# Editing a nanobody against flagellar protein FliS

An arginine stands out on one helical face of the bacterial flagellar protein FliS, a long, positively charged side chain amid leucines, isoleucines and a phenylalanine. The binder aimed at this face is a 126-residue nanobody. All structures and binding effects here come from computation, and only experiments could confirm them.

The target sequence is: MQNTATYRTNKLNTYLANEILNSSPEKLLIKVFDYAIVSSQKHDIVKTNEAIQQLINALRFDNEEMSAISTGLLRLYQFCQDQMRKRNYDVVKEILVQLRETWINVFRQVNSNGL

The starting nanobody is: EVQLLESGGGLVQAGDSLRLSCAASGRTKSTLGMGWFRQAPGKEREFVAAISLVDDITYYADSVKGRFTISRDNAKNTVYLQMNSLKPEDTAIYYCAANGVRGWLFGFNEDNADYWGQGTQVTVSS

This is the structural model for those sequences.
């Protein structure tokens, strides 16, 4: 009888494990955006640019259509890293917020399946 | 929360030049593209020119290439449209438009523009 006994004895760890196992790539992406937005509000150049670098590293160039969008994203992310180094924190925050909103709308359409 | 104010329109003769200006104010920090559309009487509004505020790449409608030049002030918030060799066909209301991330990623067009000016009339007589 393996199963729920393990689940019951460690609810907090089980909850966290379920979050990790059930997290979609979209949810992880949004969490990185939120971390970058908060870090930019705190004027933390290092943390913001490290989070943006993870966004850059997650870009995919699998086909021509994806490569066009990813190239635009790369240019915009690198612009944000530069703006952080110039201490233009509000520009970066506004861009990251708009990007987050854009991706939420895209994910909503994809999750509706057939959009 | 972004306001766009056009200026520089007027009545000119064919072959003349005009320079339009668009000043942006308000929350302009996430404006990533600015440009111009125009609408002639009885016609649909059409794209004229745009500039990326991220990397200064410019885009032009075929009908104006080589005659019109879009640029911006390095002090920011102002975009210019230099219109040379004007033709009667250029007669229209010229609208400044601006967009954010959506227009940056998916194209600067009427559907992706977030903010519009009130327009300035350009009239080119024969």
């Amino acid at each position: 009888m393996q199963n729920t006994a393990t689940y019951r004895t460690n609810k907090l760890n089980t909850y966290l494990a379920n979050e990790i196992l059930n997290s979609s790539p979209e949810k992880l992406l949004i969490k990185v955006f939120d971390y970058a937005i908060v870090s930019s509000q705190k004027h933390d150049i290092v943390k913001t640019n490290e989070a943006i670098q993870q966004l850059i590293n997650a870009l995919r160039f699998d086909n021509e259509e994806m490569s066009a969008i990813s190239t635009g994203l790369l240019r915009l992310y690198q612009f944000c890293q530069d703006q952080m180094r110039k201490r233009n924190y509000d520009v970066v925050k506004e861009i990251l917020v708009q990007l987050r909103e854009t991706w939420i709308n895209v994910f909503r359409q994809v999750n509706s399946n057939g959009l | 929360e972004v306001q766009l104010l056009e200026s520089g329109g007027g009545l000119v003769q064919a072959g003349d030049s005009l320079r339009l200006s668009c000043a942006a104010s308000g929350r302009t920090k996430s404006t990533l593209g600015m440009g111009w559309f125009r609408q002639a009487p009885g016609k649909e509004r059409e794209f004229v020119a745009a500039i990326s505020l991220v990397d200064d790449i410019t885009y032009y409608a075929d009908s104006v290439k080589g005659r019109f030049t879009i640029s911006r002030d390095n002090a920011k918030n102002t975009v210019y449209l230099q219109m040379n060799s004007l033709k009667p066909e250029d007669t229209a209301i010229y609208y400044c438009a601006a967009n954010g991330v959506r227009g940056w990623l998916f194209g600067f067009n009427e559907d992706n523009a977030d903010y519009w000016g009130q327009g300035t009339q350009v009239t080119v007589s024969s």

Residues are numbered sequentially along each chain, not by an antibody scheme. The arginine is the target's R75. Each candidate is made from, and compared with, the best design so far, called the baseline.

## D to N at position 55

What happens when the binder's CDR2 takes the edit D to N at position 55?

Prediction: The candidate ranks far lower and is dropped. D55 forms a salt bridge with the target's R75, whereas with N55 no reliable binding arrangement emerges. Asparagine is similar in size but neutral, which suggests that the negative charge helps anchor the nanobody.

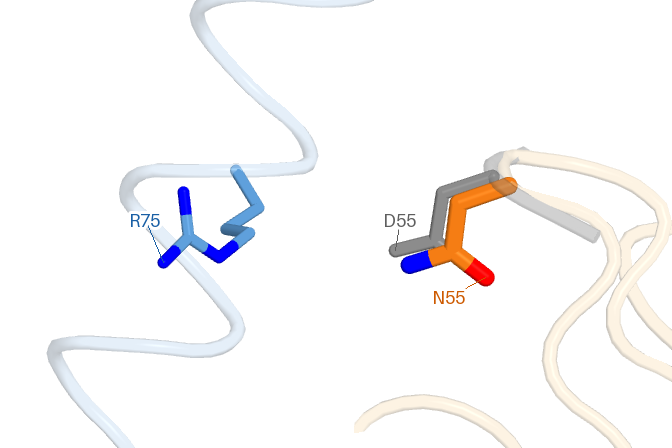
D to N at position 55 beside the target's R75, with the old side chain gray, the new one orange and target residues blue. Each close-up shows one of several predicted models, with close polar atoms joined by dashes; the text goes by what most predictions agree on, which may be fewer bonds.

## S to V at position 30, R to Q at position 102

How does the binder fare with S to V at position 30 in CDR1 and R to Q at position 102 in CDR3?

Prediction: It is expected to be a stronger binder and becomes the baseline. S30 lies against the target's E94 and hydrogen bonds to Q98. V30 trades those bonds for packing against V91, E94 and I95, a partly greasy patch that plausibly suits valine.

The binder's R102 has no steady partner, while Q102 touches and hydrogen bonds to the target's T102. The nanobody shifts, its L105 reaching the target's G72 and its F106 leaving T102. Either edit could account for the gain.

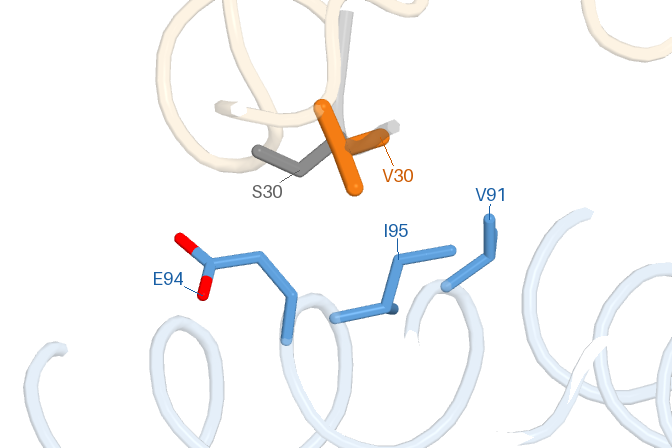
S to V at position 30 with the target's V91, E94 and I95, the old binder overlaid on the new pose.

## V to W at position 30, W to M at position 104

What follows from V to W at position 30, together with W to M at position 104 in CDR3?

Prediction: Predicted affinity is lower, so the baseline stays. W30 touches and hydrogen bonds to the target's E94 but gives up valine's contacts with V91 and I95. M104 keeps tryptophan's contacts with the target's R75 and L76 but not G72.

The binder resettles and gains contacts elsewhere, including a hydrogen bond from its Y59 to R75. Tryptophan may be too bulky at position 30, though the two edits cannot be separated.

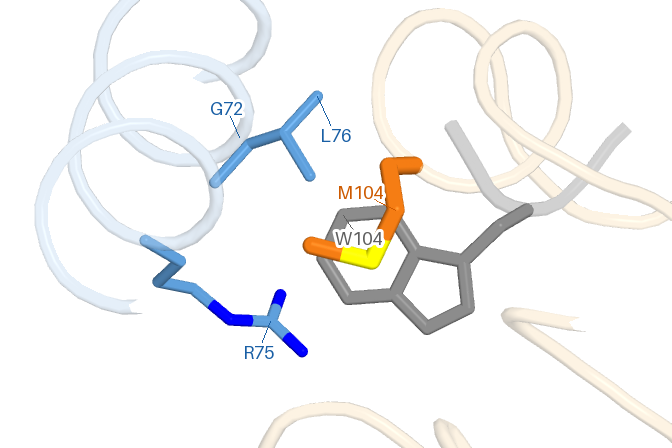
W to M at position 104 with the target's G72, R75 and L76.

## L to P at position 32, N to Q at position 99

What comes of pairing L to P at position 32 in CDR1 with N to Q at position 99 in CDR3?

Prediction: The pair is predicted to improve binding, and both edits are kept. L32 only grazes the target's L76, F79 and I95, and P32 has no steady contact. Neither does the binder's residue 99, before or after.

The pose moves, however. The binder's V30 gains a backbone hydrogen bond to the target's Q98, and V54 settles against R75 and L76, while W104 leaves L76. Proline restricts the backbone, so the benefit may come indirectly from loop shape.

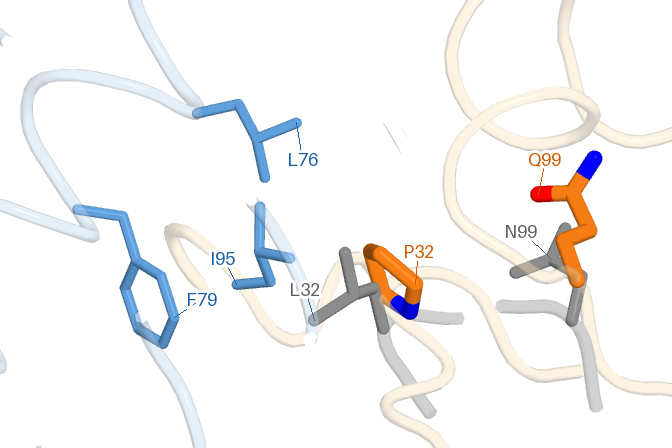
L to P at position 32 and N to Q at position 99, with the target's L76, F79 and I95.

## Y to K at position 59

What does Y to K at position 59 do in CDR2?

Prediction: This candidate ranks lower and is set aside. Y59 brushes the target's R75, K59 has no lasting contact, and the binder's W104 also loses its packing against R75. A positive charge may be unwelcome on the side of the binder that faces this arginine.

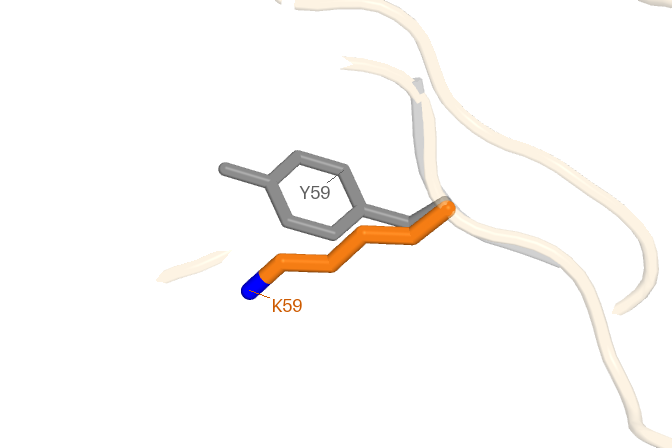
Y to K at position 59, with no target residue near enough to be drawn.

## T to R at position 28, D to E at position 55

How do T to R at position 28 in CDR1 and D to E at position 55 affect the design?

Prediction: Predicted affinity is about the same, and the baseline is unchanged. T28 scarcely meets the target's E94, whereas R28 lies along Q98 and forms a salt bridge with the target's E101. E55 keeps the negative charge but only skims R75 and F79, losing aspartate's salt bridge.

One bridge may offset the other, with glutamate's extra carbon placing its charge less well. Packing contacts elsewhere are both gained and lost.

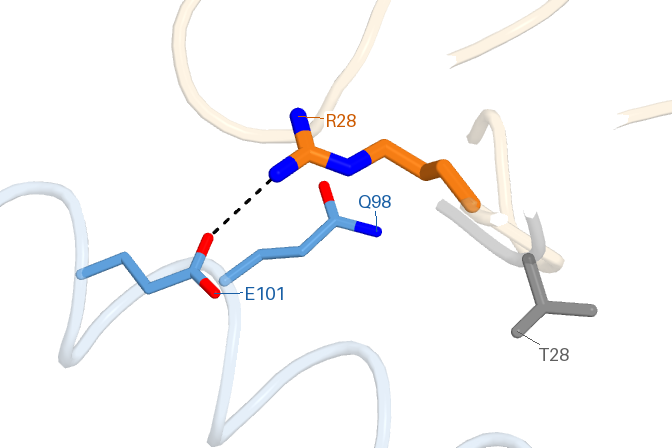
T to R at position 28 with the target's Q98 and E101.

## W to F at position 104

What is the effect of W to F at position 104 on its own?

Prediction: The edit is predicted to improve binding and joins the baseline. W104 rests on the target's G72 and R75, while F104 rests on L76, which the binder's P32 now reaches too. The smaller, wholly nonpolar ring may fit this leucine better. The gain comes even though the binder's V30 loses its backbone bond to Q98 and V54 leaves R75 and L76.

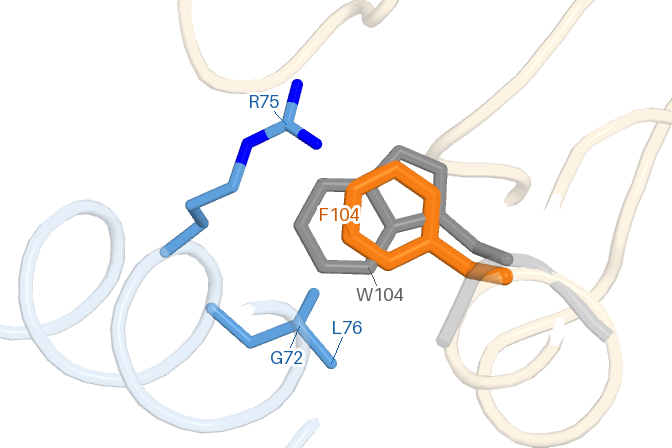
W to F at position 104 with the target's G72, R75 and L76.

## V to L at position 30, D to H at position 111

Where do V to L at position 30 and D to H at position 111 in CDR3 leave the design?

Prediction: It is expected to be a weaker binder, and neither edit is kept. L30 holds on to the target's V91 and I95 but loses valine's contact with E94, and the binder's K29 comes away from Q98. Residue 111 makes a backbone hydrogen bond to the target's T4 either way. Leucine may fit less snugly than valine, but removing the charge at 111 could also matter.

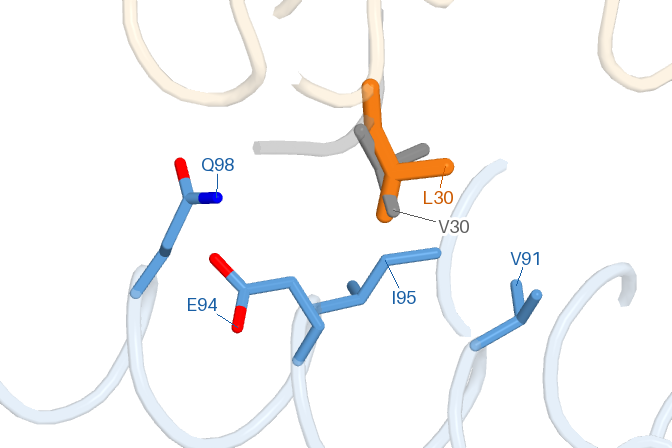
V to L at position 30 with the target's V91, E94, I95 and Q98.

## P to K at position 32, G to S at position 103

What happens with P to K at position 32 and G to S at position 103 in CDR3?

Prediction: Predicted affinity is much lower, and the baseline stands. P32 sits against the target's L76, whereas K32 lies on I95. G103's faint contact with the target's R8 disappears with serine. The binder's V30 also loses V91 and I95, and K29 loses Q98. Lysine's charge probably suits this nonpolar patch poorly, although losing glycine's flexibility may contribute.

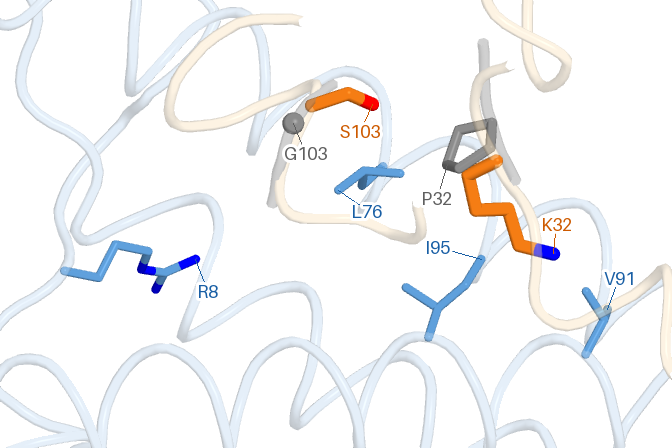
P to K at position 32 and G to S at position 103, with the target's R8, L76, V91 and I95.

## S to R at position 52

How does the binder respond to S to R at position 52 in CDR2?

Prediction: The edit is predicted to impair binding severely and is discarded. S52 hydrogen bonds to the target's R75, but with R52 the complex cannot be modelled with confidence. A large positive side chain would be likely to crowd and repel that arginine.

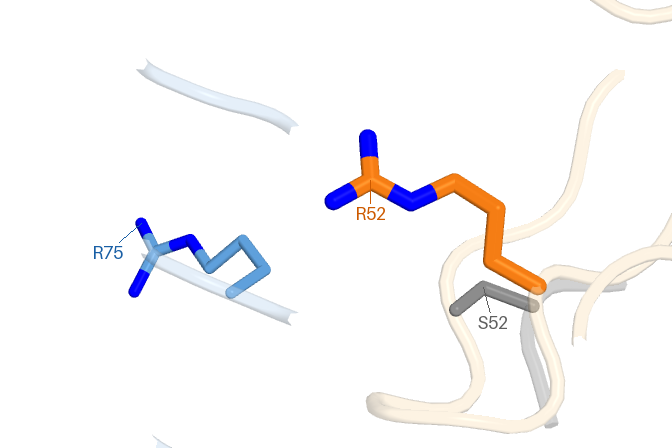
S to R at position 52 beside the target's R75.

## S to P at position 52

And what about S to P at position 52?

Prediction: The candidate ranks lower, so serine stays. Proline has no hydroxyl, and the hydrogen bond to the target's R75 gives way to a glancing contact. The binder's L53 gains packing on F79 and V54 on R75, while K29 loses Q98. Both edits at 52 suggest that a small hydrogen-bonding partner suits the arginine.

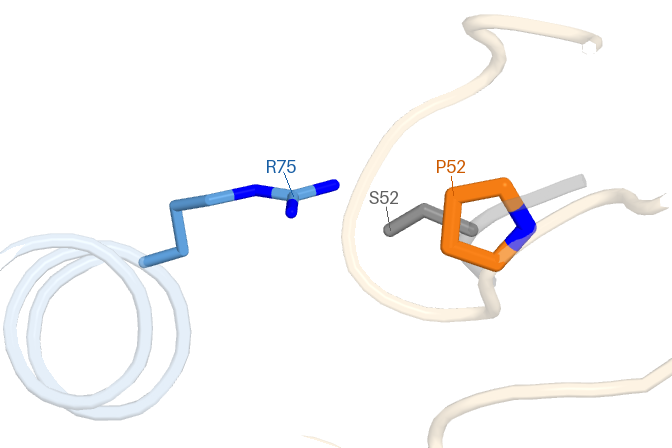
S to P at position 52 beside the target's R75.

## Y to E at position 59, F to Y at position 106

What results from Y to E at position 59 with F to Y at position 106 in CDR3?

Prediction: Together they are predicted to impair binding and are not carried forward. In this baseline Y59 hydrogen bonds to the target's R75, yet E59 finds no steady partner despite its opposite charge. F106 touches the target's R8, K11, L12 and I69, while Y106 keeps only I69. The binder's K29 and Q102 lose contacts too. Either the new charge or the added hydroxyl could be responsible.

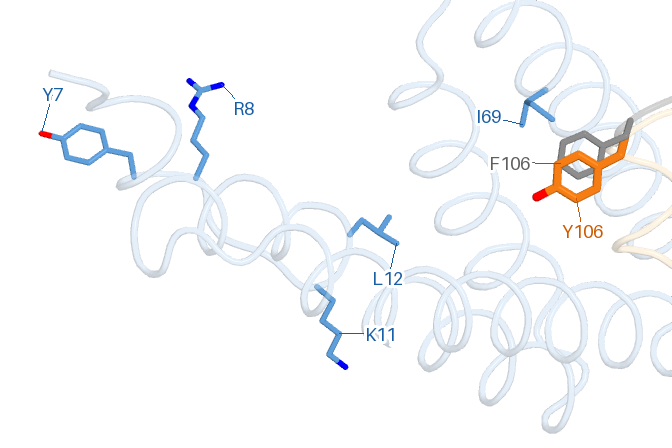
F to Y at position 106 with the target's Y7, R8, K11, L12 and I69.

## Y to N at position 59

How does Y to N at position 59 compare with the baseline?

Prediction: Predicted affinity is higher, and this becomes the baseline. N59 gives up tyrosine's hydrogen bond to the target's R75 and makes no steady contact. The binder's Q102 also leaves the target's R8, and F106 leaves R8 and K11. These losses do not explain the gain. Since lysine and glutamate also lack contacts here, asparagine's small size or neutrality may be what matters.

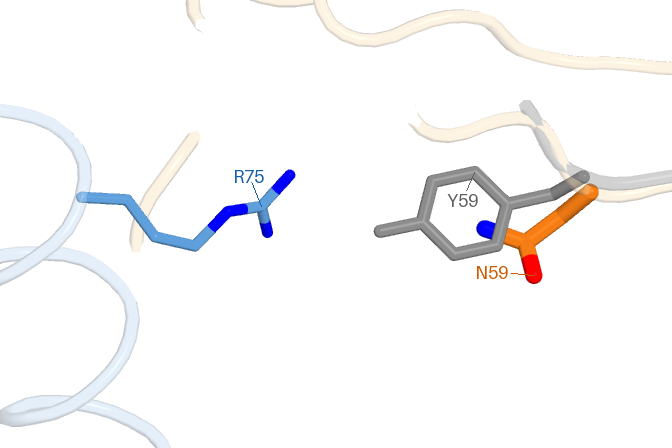
Y to N at position 59 with the target's R75.

## P to I at position 32, D to R at position 55

What do P to I at position 32 and D to R at position 55 bring?

Prediction: The candidate is expected to be a far weaker binder and is dropped. In the baseline, P32 meets the target's L76 and D55 pairs with R75, but the edited binder has no dependable pose. Reversing the charge opposite R75 is a likely cause, consistent with the result for N55, though isoleucine may share the blame.

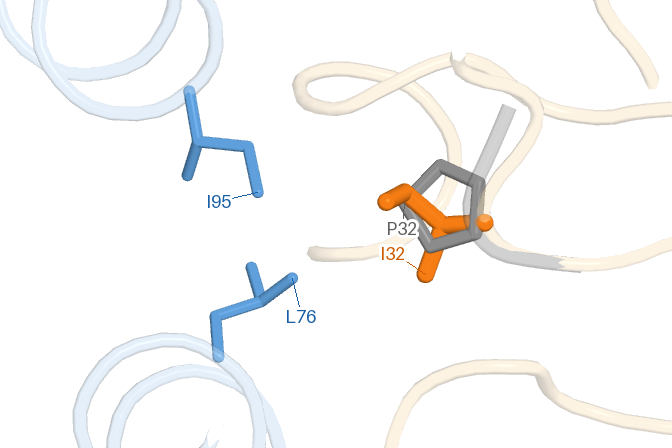
P to I at position 32 with the target's L76 and I95, the candidate overlaid on the baseline's pose.

## T to S at position 28, V to H at position 101

How does the design fare with T to S at position 28 and V to H at position 101 in CDR3?

Prediction: It ranks far lower, leaving the baseline in place. T28 has only a marginal contact with the target's E94, while the binder's V101 nestles against I95, Q98 and L99. After the edits, no trustworthy placement is found. A larger, polar histidine in that mostly greasy spot is the likelier cause, but neither edit is tested alone.

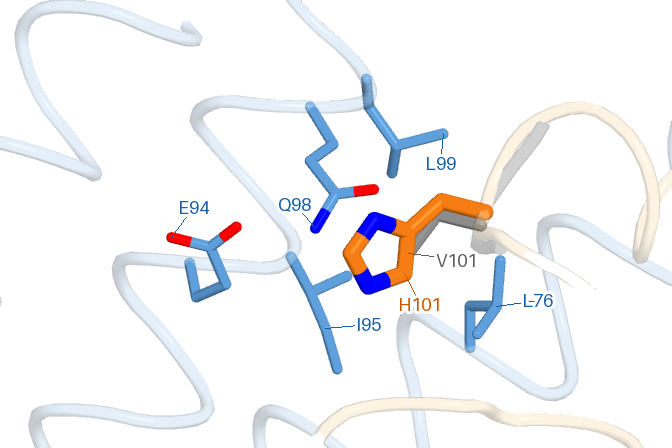
V to H at position 101 with the target's L76, E94, I95, Q98 and L99, the candidate overlaid on the baseline's pose.

## What this target wants from a binder

The best design overall carries V30, P32, N59, Q99, Q102 and F104. It ranks far higher than the start, and its interface is predicted with confidence.

Its sequence is: EVQLLESGGGLVQAGDSLRLSCAASGRTKVTPGMGWFRQAPGKEREFVAAISLVDDITNYADSVKGRFTISRDNAKNTVYLQMNSLKPEDTAIYYCAAQGVQGFLFGFNEDNADYWGQGTQVTVSS

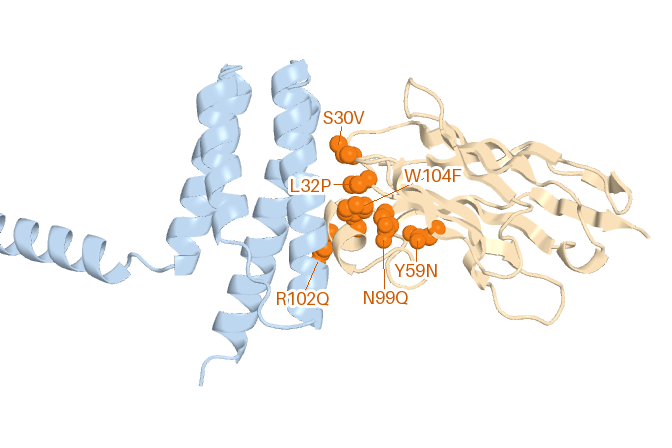
The whole final complex, with the target pale blue, the binder pale orange and side chains that differ from the start as orange spheres.

Around the target's R75, the predictions favor a short acid at binder position 55 for the salt bridge and a small hydroxyl at 52 for the hydrogen bond. Nearby, at 59, they favor neutral asparagine even without a contact.

Elsewhere they mostly favor nonpolar side chains of modest size. The binder's V30 covers the target's V91, E94 and I95, and V101 covers I95, Q98 and L99. F104 lies on R75 and L76, P32 on L76, V54 on F79, L105 on G72 and L73, and F106 on I69. Polar Q102 rests against the target's T102.

The predictions argue against removing the charge at binder position 55, placing proline at 52, or putting positive side chains around R75. Less certainly, because those edits come in pairs, they also disfavor residues larger than valine at 30, lysine at 32, histidine at 101 and tyrosine at 106.